A lysine on a β-strand, with a valine and a leucine among its neighbors, marked the site addressed on the YokE-like PH domain-containing protein from Bacillales. Changes to an 80-residue helical minibinder were tried in turn, each on the best design so far, called the current lead. Every structure and binding effect described here was a computational prediction, not a measurement.

Target sequence: MSSVKNQVKHVLYEGETIIECLSCSLVAHFCLAPHPGFFAATNKRLLFYGIPASGTTKDLVEEFAYINITSIEEKRGITGRHIHMYYNQDLYKFQQIQGMNMFDFMAAVKEKMCMFAASAKERYPVG

Starting binder: PRRNLSPAERRLERLMRRLRGAYFDLQDYADDNVSDLDAAQEALSLFEAVSADEVEAMTDEEFERSYRELVARARRILGI

The binder's first helix initially supplied most of the interface. Its Tyr23 and Phe24 lay against target Val27, while Gln27 and Asp28 engaged the lysine, target Lys93. Binder Arg17 paired with target Asp90, and binder Asp31 hydrogen-bonded to the target loop at Ile78 and Thr79.

## Variant 1: Pro1→Gly and Glu56→Ala

The Pro1→Gly and Glu56→Ala substitutions were predicted to enhance affinity, and both were kept. Neither the N-terminal position nor position 56 in the third helix made steady target contact, before or after. Elsewhere, binder Glu13 settled against target His29, binder Met16 moved from target Leu32 to Phe30, and binder Leu19 drew away from Leu32. The benefit was presumably indirect and could not be assigned to either change.

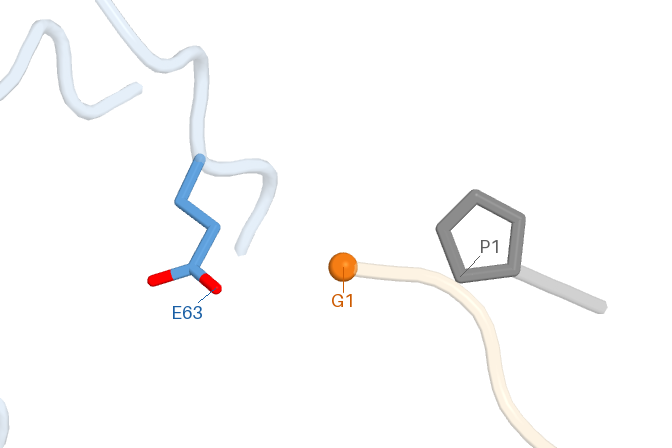
Pro1→Gly near target Glu63, with the old binder overlaid on the new model; close-ups show old side chains in gray, new ones in orange and target residues in blue. Each close-up shows one of several predicted models, with close polar atoms joined by dashes; the discussion ignores those that don't recur across predictions.

## Variant 2: Glu13→Asp

The Glu13→Asp variant's predicted binding underperformed the current lead. Glutamate in the first helix had rested against target His29, whereas aspartate, one methylene shorter, only grazed it. Binder Arg20 and Tyr23 also lost their packing against target Val27, suggesting that the helix sat differently in this background.

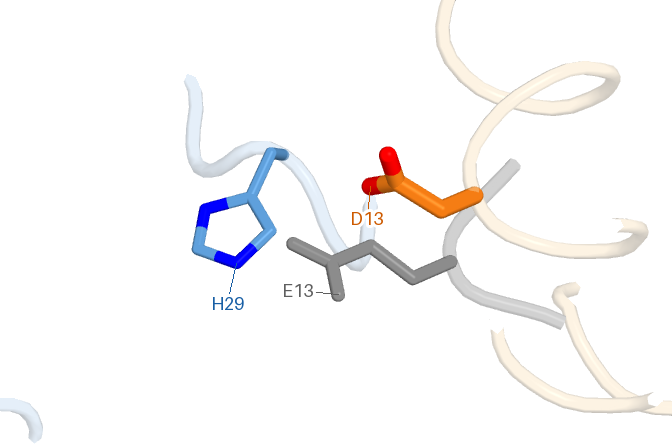
Glu13→Asp beside target His29.

## Variant 3: Leu44→Val

Applied to the current lead, Leu44→Val was predicted to disfavor binding strongly, and no reliable complex emerged. Leu44, in the second helix, had only brushed target Thr79, too little to explain the loss. The shorter, β-branched valine may have weakened that helix or its packing within the binder.

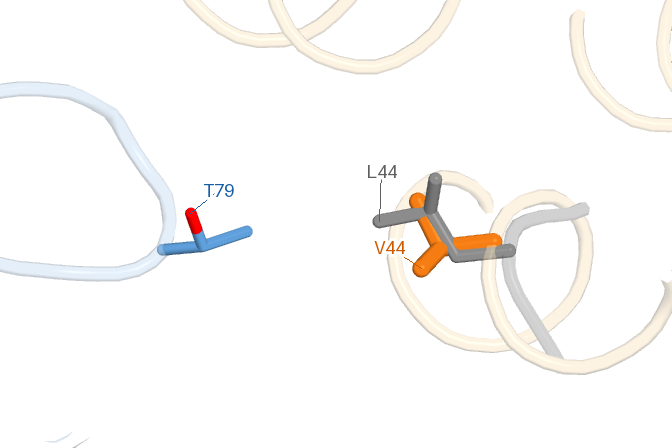
Leu44→Val near target Thr79.

## Variant 4: Tyr23→Leu and Glu48→Ile

The Tyr23→Leu and Glu48→Ile substitutions sharply reduced predicted affinity, leaving the binder's placement uncertain. Tyr23 had covered target Val27, and Glu48 in the second helix had lain along target Leu32, Ala33 and Pro34. Losing either the broad ring or the long, flexible side chain could have spoiled the fit.

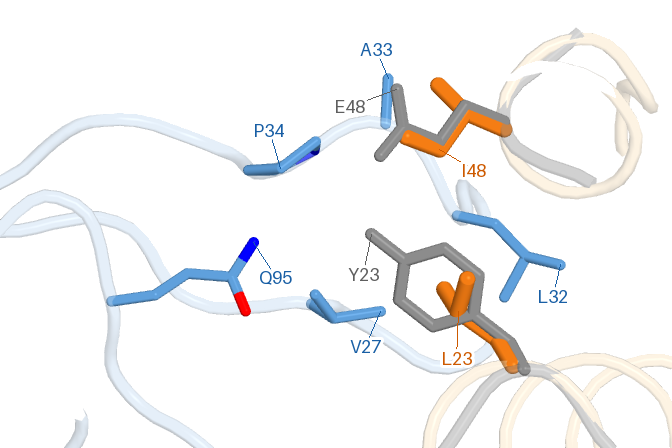
Tyr23→Leu and Glu48→Ile overlaid on the earlier complex, with target Val27, Leu32, Ala33, Pro34 and Gln95.

## Variant 5: Val34→Gly

The Val34→Gly variant's modelled binding outperformed the current lead, and the change was carried forward. Both residues, in the loop after the first helix, made only marginal contact with target Ile78, so contacts did not explain the gain. Glycine allows backbone angles unavailable to valine and may have eased the turn.

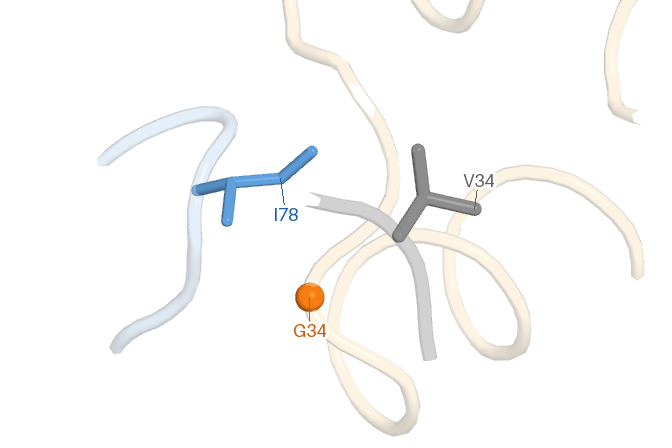
Val34→Gly near target Ile78.

## Variant 6: Leu19→Tyr and Phe47→Tyr

Together, Leu19→Tyr and Phe47→Tyr were predicted to be roughly binding-neutral and were not kept. These positions, in the first and second helices, skimmed target Leu32 before and after, which may explain their tolerance of larger, more polar side chains. A new salt bridge from binder Arg2 to target Glu62 and a backbone hydrogen bond from binder Phe24 to target Lys93 brought no evident net benefit.

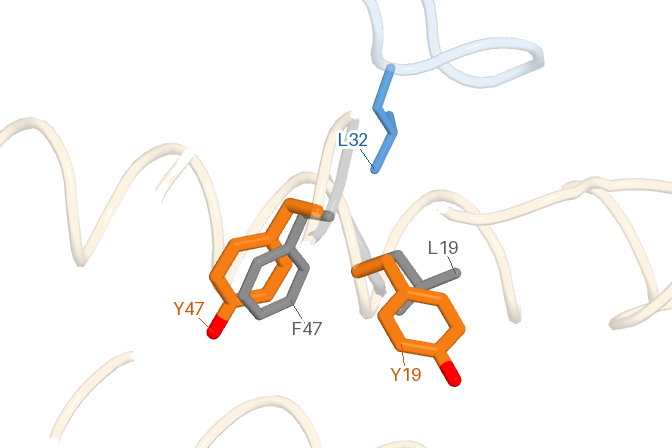
Leu19→Tyr and Phe47→Tyr around target Leu32.

## Variant 7: Phe24→Tyr

The Phe24→Tyr substitution reduced predicted affinity. Tyrosine preserved the ring's packing against target Val27, Leu91 and Lys93 and added hydrogen bonds to the backbone of Val27 and Lys93, while binder Phe47 closed onto target Leu32. The extra contacts did not explain the decline; possibly they failed to repay the cost of stripping water from the hydroxyl.

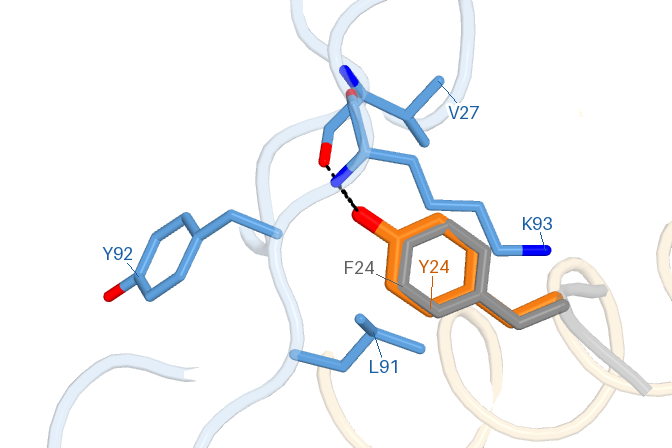
Phe24→Tyr among target Val27, Leu91, Tyr92 and Lys93.

## Variant 8: Phe24→Val and Leu37→Phe

With Phe24→Val and Leu37→Phe, predicted binding fell far below the current lead, and no dependable binding mode was found. Valine probably could not span the surface of target Val27, Leu91 and Lys93 as the ring had. In the second helix, phenylalanine may also have been too bulky where Leu37 had met target Ile78.

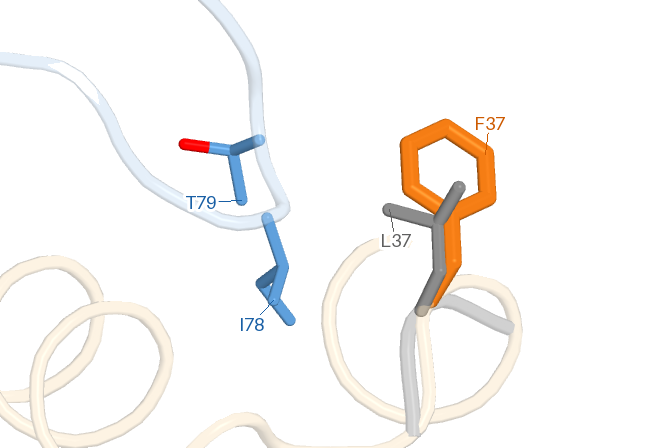
Leu37→Phe overlaid on the earlier complex, beside target Ile78 and Thr79.

## Variant 9: Arg17→Phe and Asp36→Pro

Applied together, Arg17→Phe and Asp36→Pro strongly disfavored binding in the prediction, which gave no trustworthy complex. Phenylalanine could not replace the salt bridge from Arg17 to target Asp90. Asp36 had been at the fringe of target Ile78, but proline there may have distorted the loop leading into the second helix. The effects were not separated.

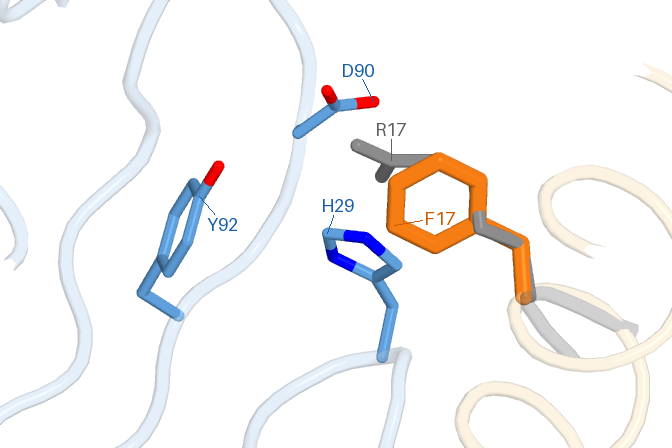
Arg17→Phe overlaid on the earlier complex, with target His29, Asp90 and Tyr92.

## Variant 10: Gln27→Tyr

The Gln27→Tyr substitution greatly reduced computed affinity, and the binder could not be placed with confidence. Gln27 had leaned on target His82 while hydrogen-bonding to target Lys93 and Gln95. A large, rigid ring was probably unable to reproduce the geometry of that flexible amide.

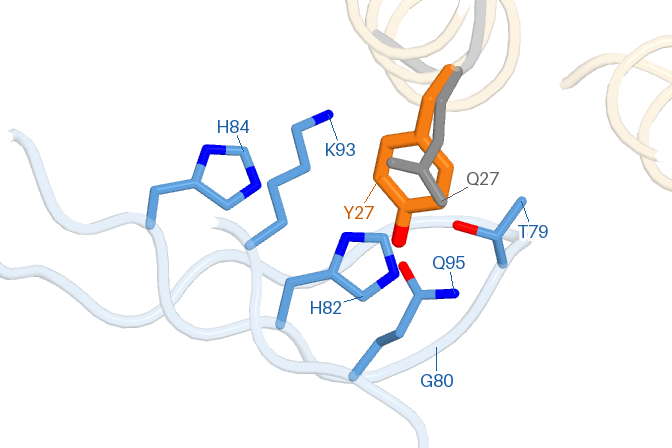
Gln27→Tyr overlaid on the earlier complex, among target Thr79, His82, His84, Lys93 and Gln95.

## Variant 11: Asp36→Trp

The Asp36→Trp variant's predicted binding badly underperformed the current lead, with no well-defined complex. The faint contact between Asp36 and target Ile78 could not account for this. Aspartate often caps the start of a helix, and it may have organized the binder's second helix in a way that tryptophan could not.

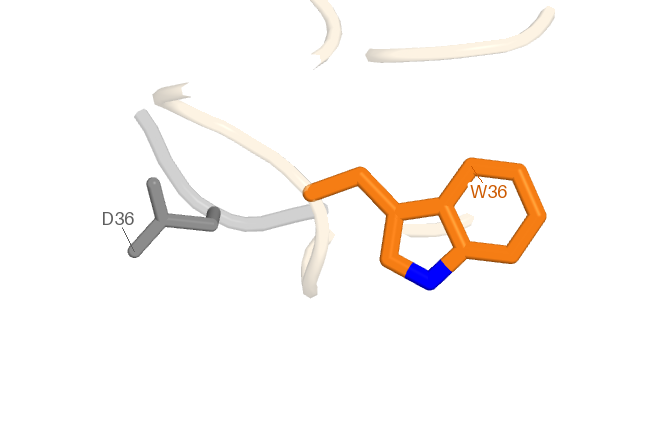
Asp36→Trp, with no target residue close enough to be drawn.

## Variant 12: Gln27→Asn and Asp36→Glu

Applied to the current lead, Gln27→Asn and Asp36→Glu were predicted to disfavor binding heavily and gave no credible docking. Each preserved a functional group but altered its reach. Asparagine may have fallen short of target Lys93 and Gln95, and glutamate, a poorer helix cap, may have unsettled the loop near target Ile78. Either could have been responsible.

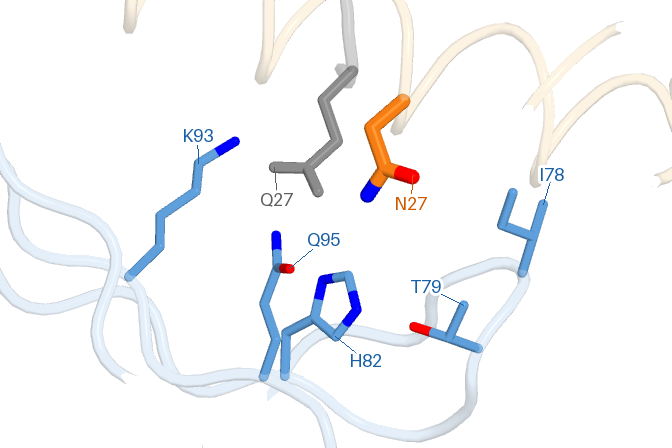
Gln27→Asn with target Ile78, Thr79, His82, Lys93 and Gln95.

## Variant 13: Glu13→Gln and Phe24→Leu

The Glu13→Gln and Phe24→Leu substitutions markedly reduced predicted affinity, and the complex was left unresolved. Glutamine removed the charge beside target His29, and leucine removed the flat ring lying on target Val27, Leu91 and Lys93. The result echoed variant 8 in suggesting a need for an aromatic residue at position 24, although neither variant isolated that change.

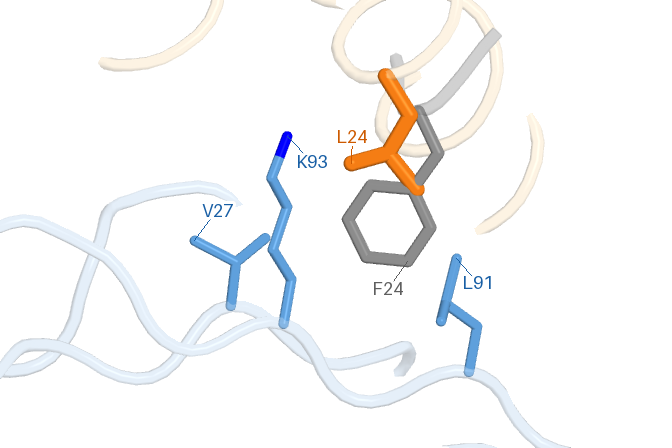
Phe24→Leu against target Val27, Leu91 and Lys93.

## Variant 14: Arg20→Asn and Leu37→Tyr

Binding of the Arg20→Asn, Leu37→Tyr variant was modelled as far weaker than that of the current lead. Asparagine still touched target His29 and Leu32 but lost arginine's packing on target Val27 and its hydrogen bonds to the Val27 and Leu91 backbone, presumably for lack of reach. Tyr37 only glanced off target Ile78, where leucine had packed, and binder Met16 shifted from target Phe30 to Leu32. Both changed positions thus gave up contact.

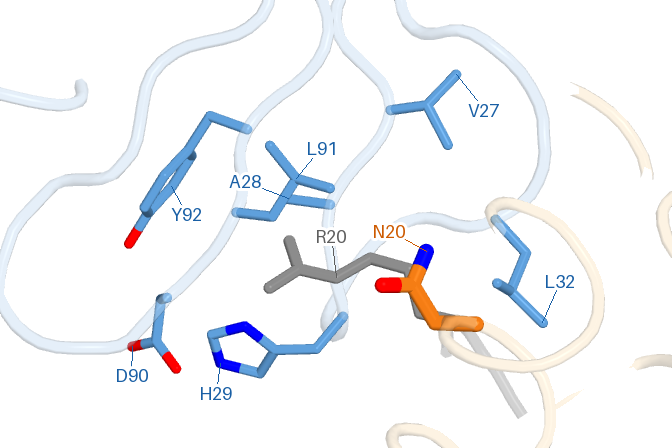
Arg20→Asn among target Val27, Ala28, His29, Leu32, Asp90 and Leu91.

## Variant 15: Glu13→Asp and Gly21→Asp

Applied together, Glu13→Asp and Gly21→Asp were predicted to favor binding, and both entered the current lead. Asp13 now hydrogen-bonded to target His29, whereas position 21 made no steady target contact as either residue. Binder Arg20 exchanged its contacts with target Val27 for a salt bridge to target Asp90, and binder Met16 returned from target Phe30 to Leu32.

Because Glu13→Asp alone had been unfavorable in variant 2, its effect appeared to depend on context. Replacing Gly21 may have steadied the first helix, but Gly34 had also been introduced since then, so the credit could not be assigned.

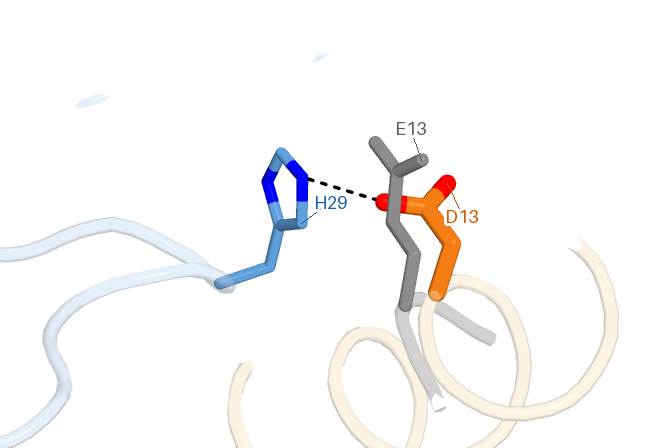
Glu13→Asp next to target His29.

## Variant 16: Arg20→Tyr and Ala30→Phe

The Arg20→Tyr and Ala30→Phe substitutions were predicted to reduce affinity severely, with no convincing arrangement of the two chains. Tyrosine lacked the charge to pair with target Asp90 and may have fitted poorly along target Ala28, His29 and Leu32, where arginine had lain. Ala30, late in the first helix, had scarcely reached target Ile78, and a ring there may have added crowding.

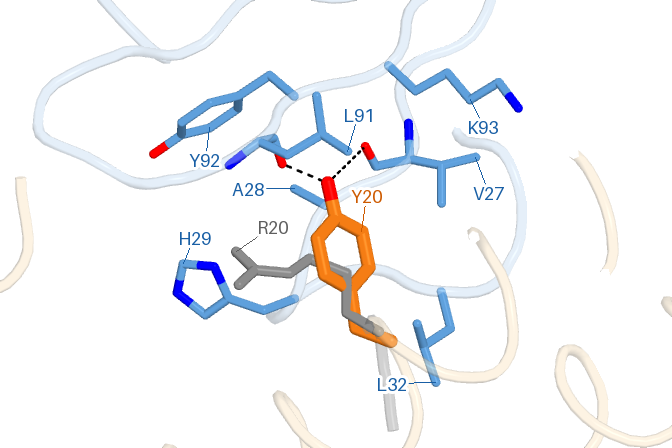
Arg20→Tyr with target Val27, Ala28, His29, Leu32, Leu91 and Lys93.

## Variant 17: Tyr23→Val and Glu48→Lys

Predicted binding of the Tyr23→Val, Glu48→Lys variant fell well short of the current lead, a large loss. Valine no longer reached target Val27, and lysine kept contact with target Ala33 but not Pro34. Binder Arg20 also parted from target Leu32, binder Gln27 from target His82, and binder Asp31 from the backbone of target Thr79. The interface seemed to have loosened broadly, though positions 23 and 48 had again changed together.

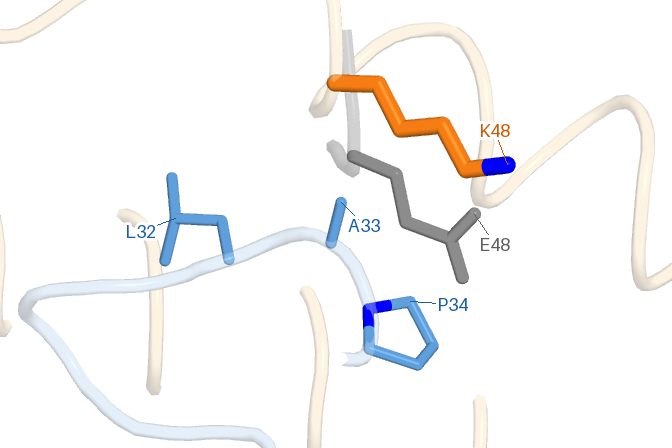
Glu48→Lys beside target Leu32, Ala33 and Pro34.

## The best design and the target's preferences

Variant 15 was the best overall, carrying Pro1→Gly, Glu13→Asp, Gly21→Asp, Val34→Gly and Glu56→Ala. Its interface was modelled with confidence, and it was predicted to bind far better than the starting design.

Final binder: GRRNLSPAERRLDRLMRRLRDAYFDLQDYADDNGSDLDAAQEALSLFEAVSADEVAAMTDEEFERSYRELVARARRILGI

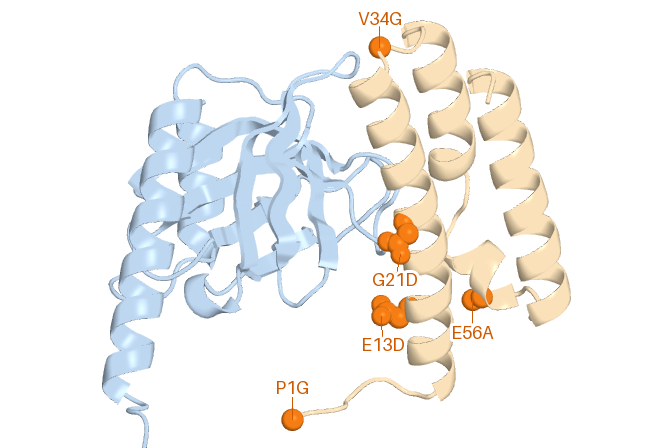
The whole final complex, with the target in pale blue, the binder in pale orange and side chains differing from the start as orange spheres.

The predictions favored preserving the center of the first helix and making gains at the periphery, such as glycine in the following loop. On the hydrophobic surface around target Val27, they favored the binder rings Tyr23 and Phe24, the latter without a hydroxyl. Target Lys93 and Gln95 were best served by binder Gln27, with Asp28 pairing with the lysine, and target Asp90 by the long, cationic Arg17 and Arg20.

Around this center, the favored binder placed Met16 and Leu19 on target Leu32, Asp31 and Leu37 on the Ile78–Thr79 loop, and Glu48 along target Ala33 and Pro34. Binder Asp13 suited target His29 only in the presence of Asp21 and Gly34.

The predictions argued most directly against tyrosine at binder positions 24 and 27, tryptophan at 36 and valine at 44, even though the last two positions hardly met the target. Paired changes also cautioned against aliphatic residues at 23 or 24, rings at 37, and loss of the arginine at 17 or 20.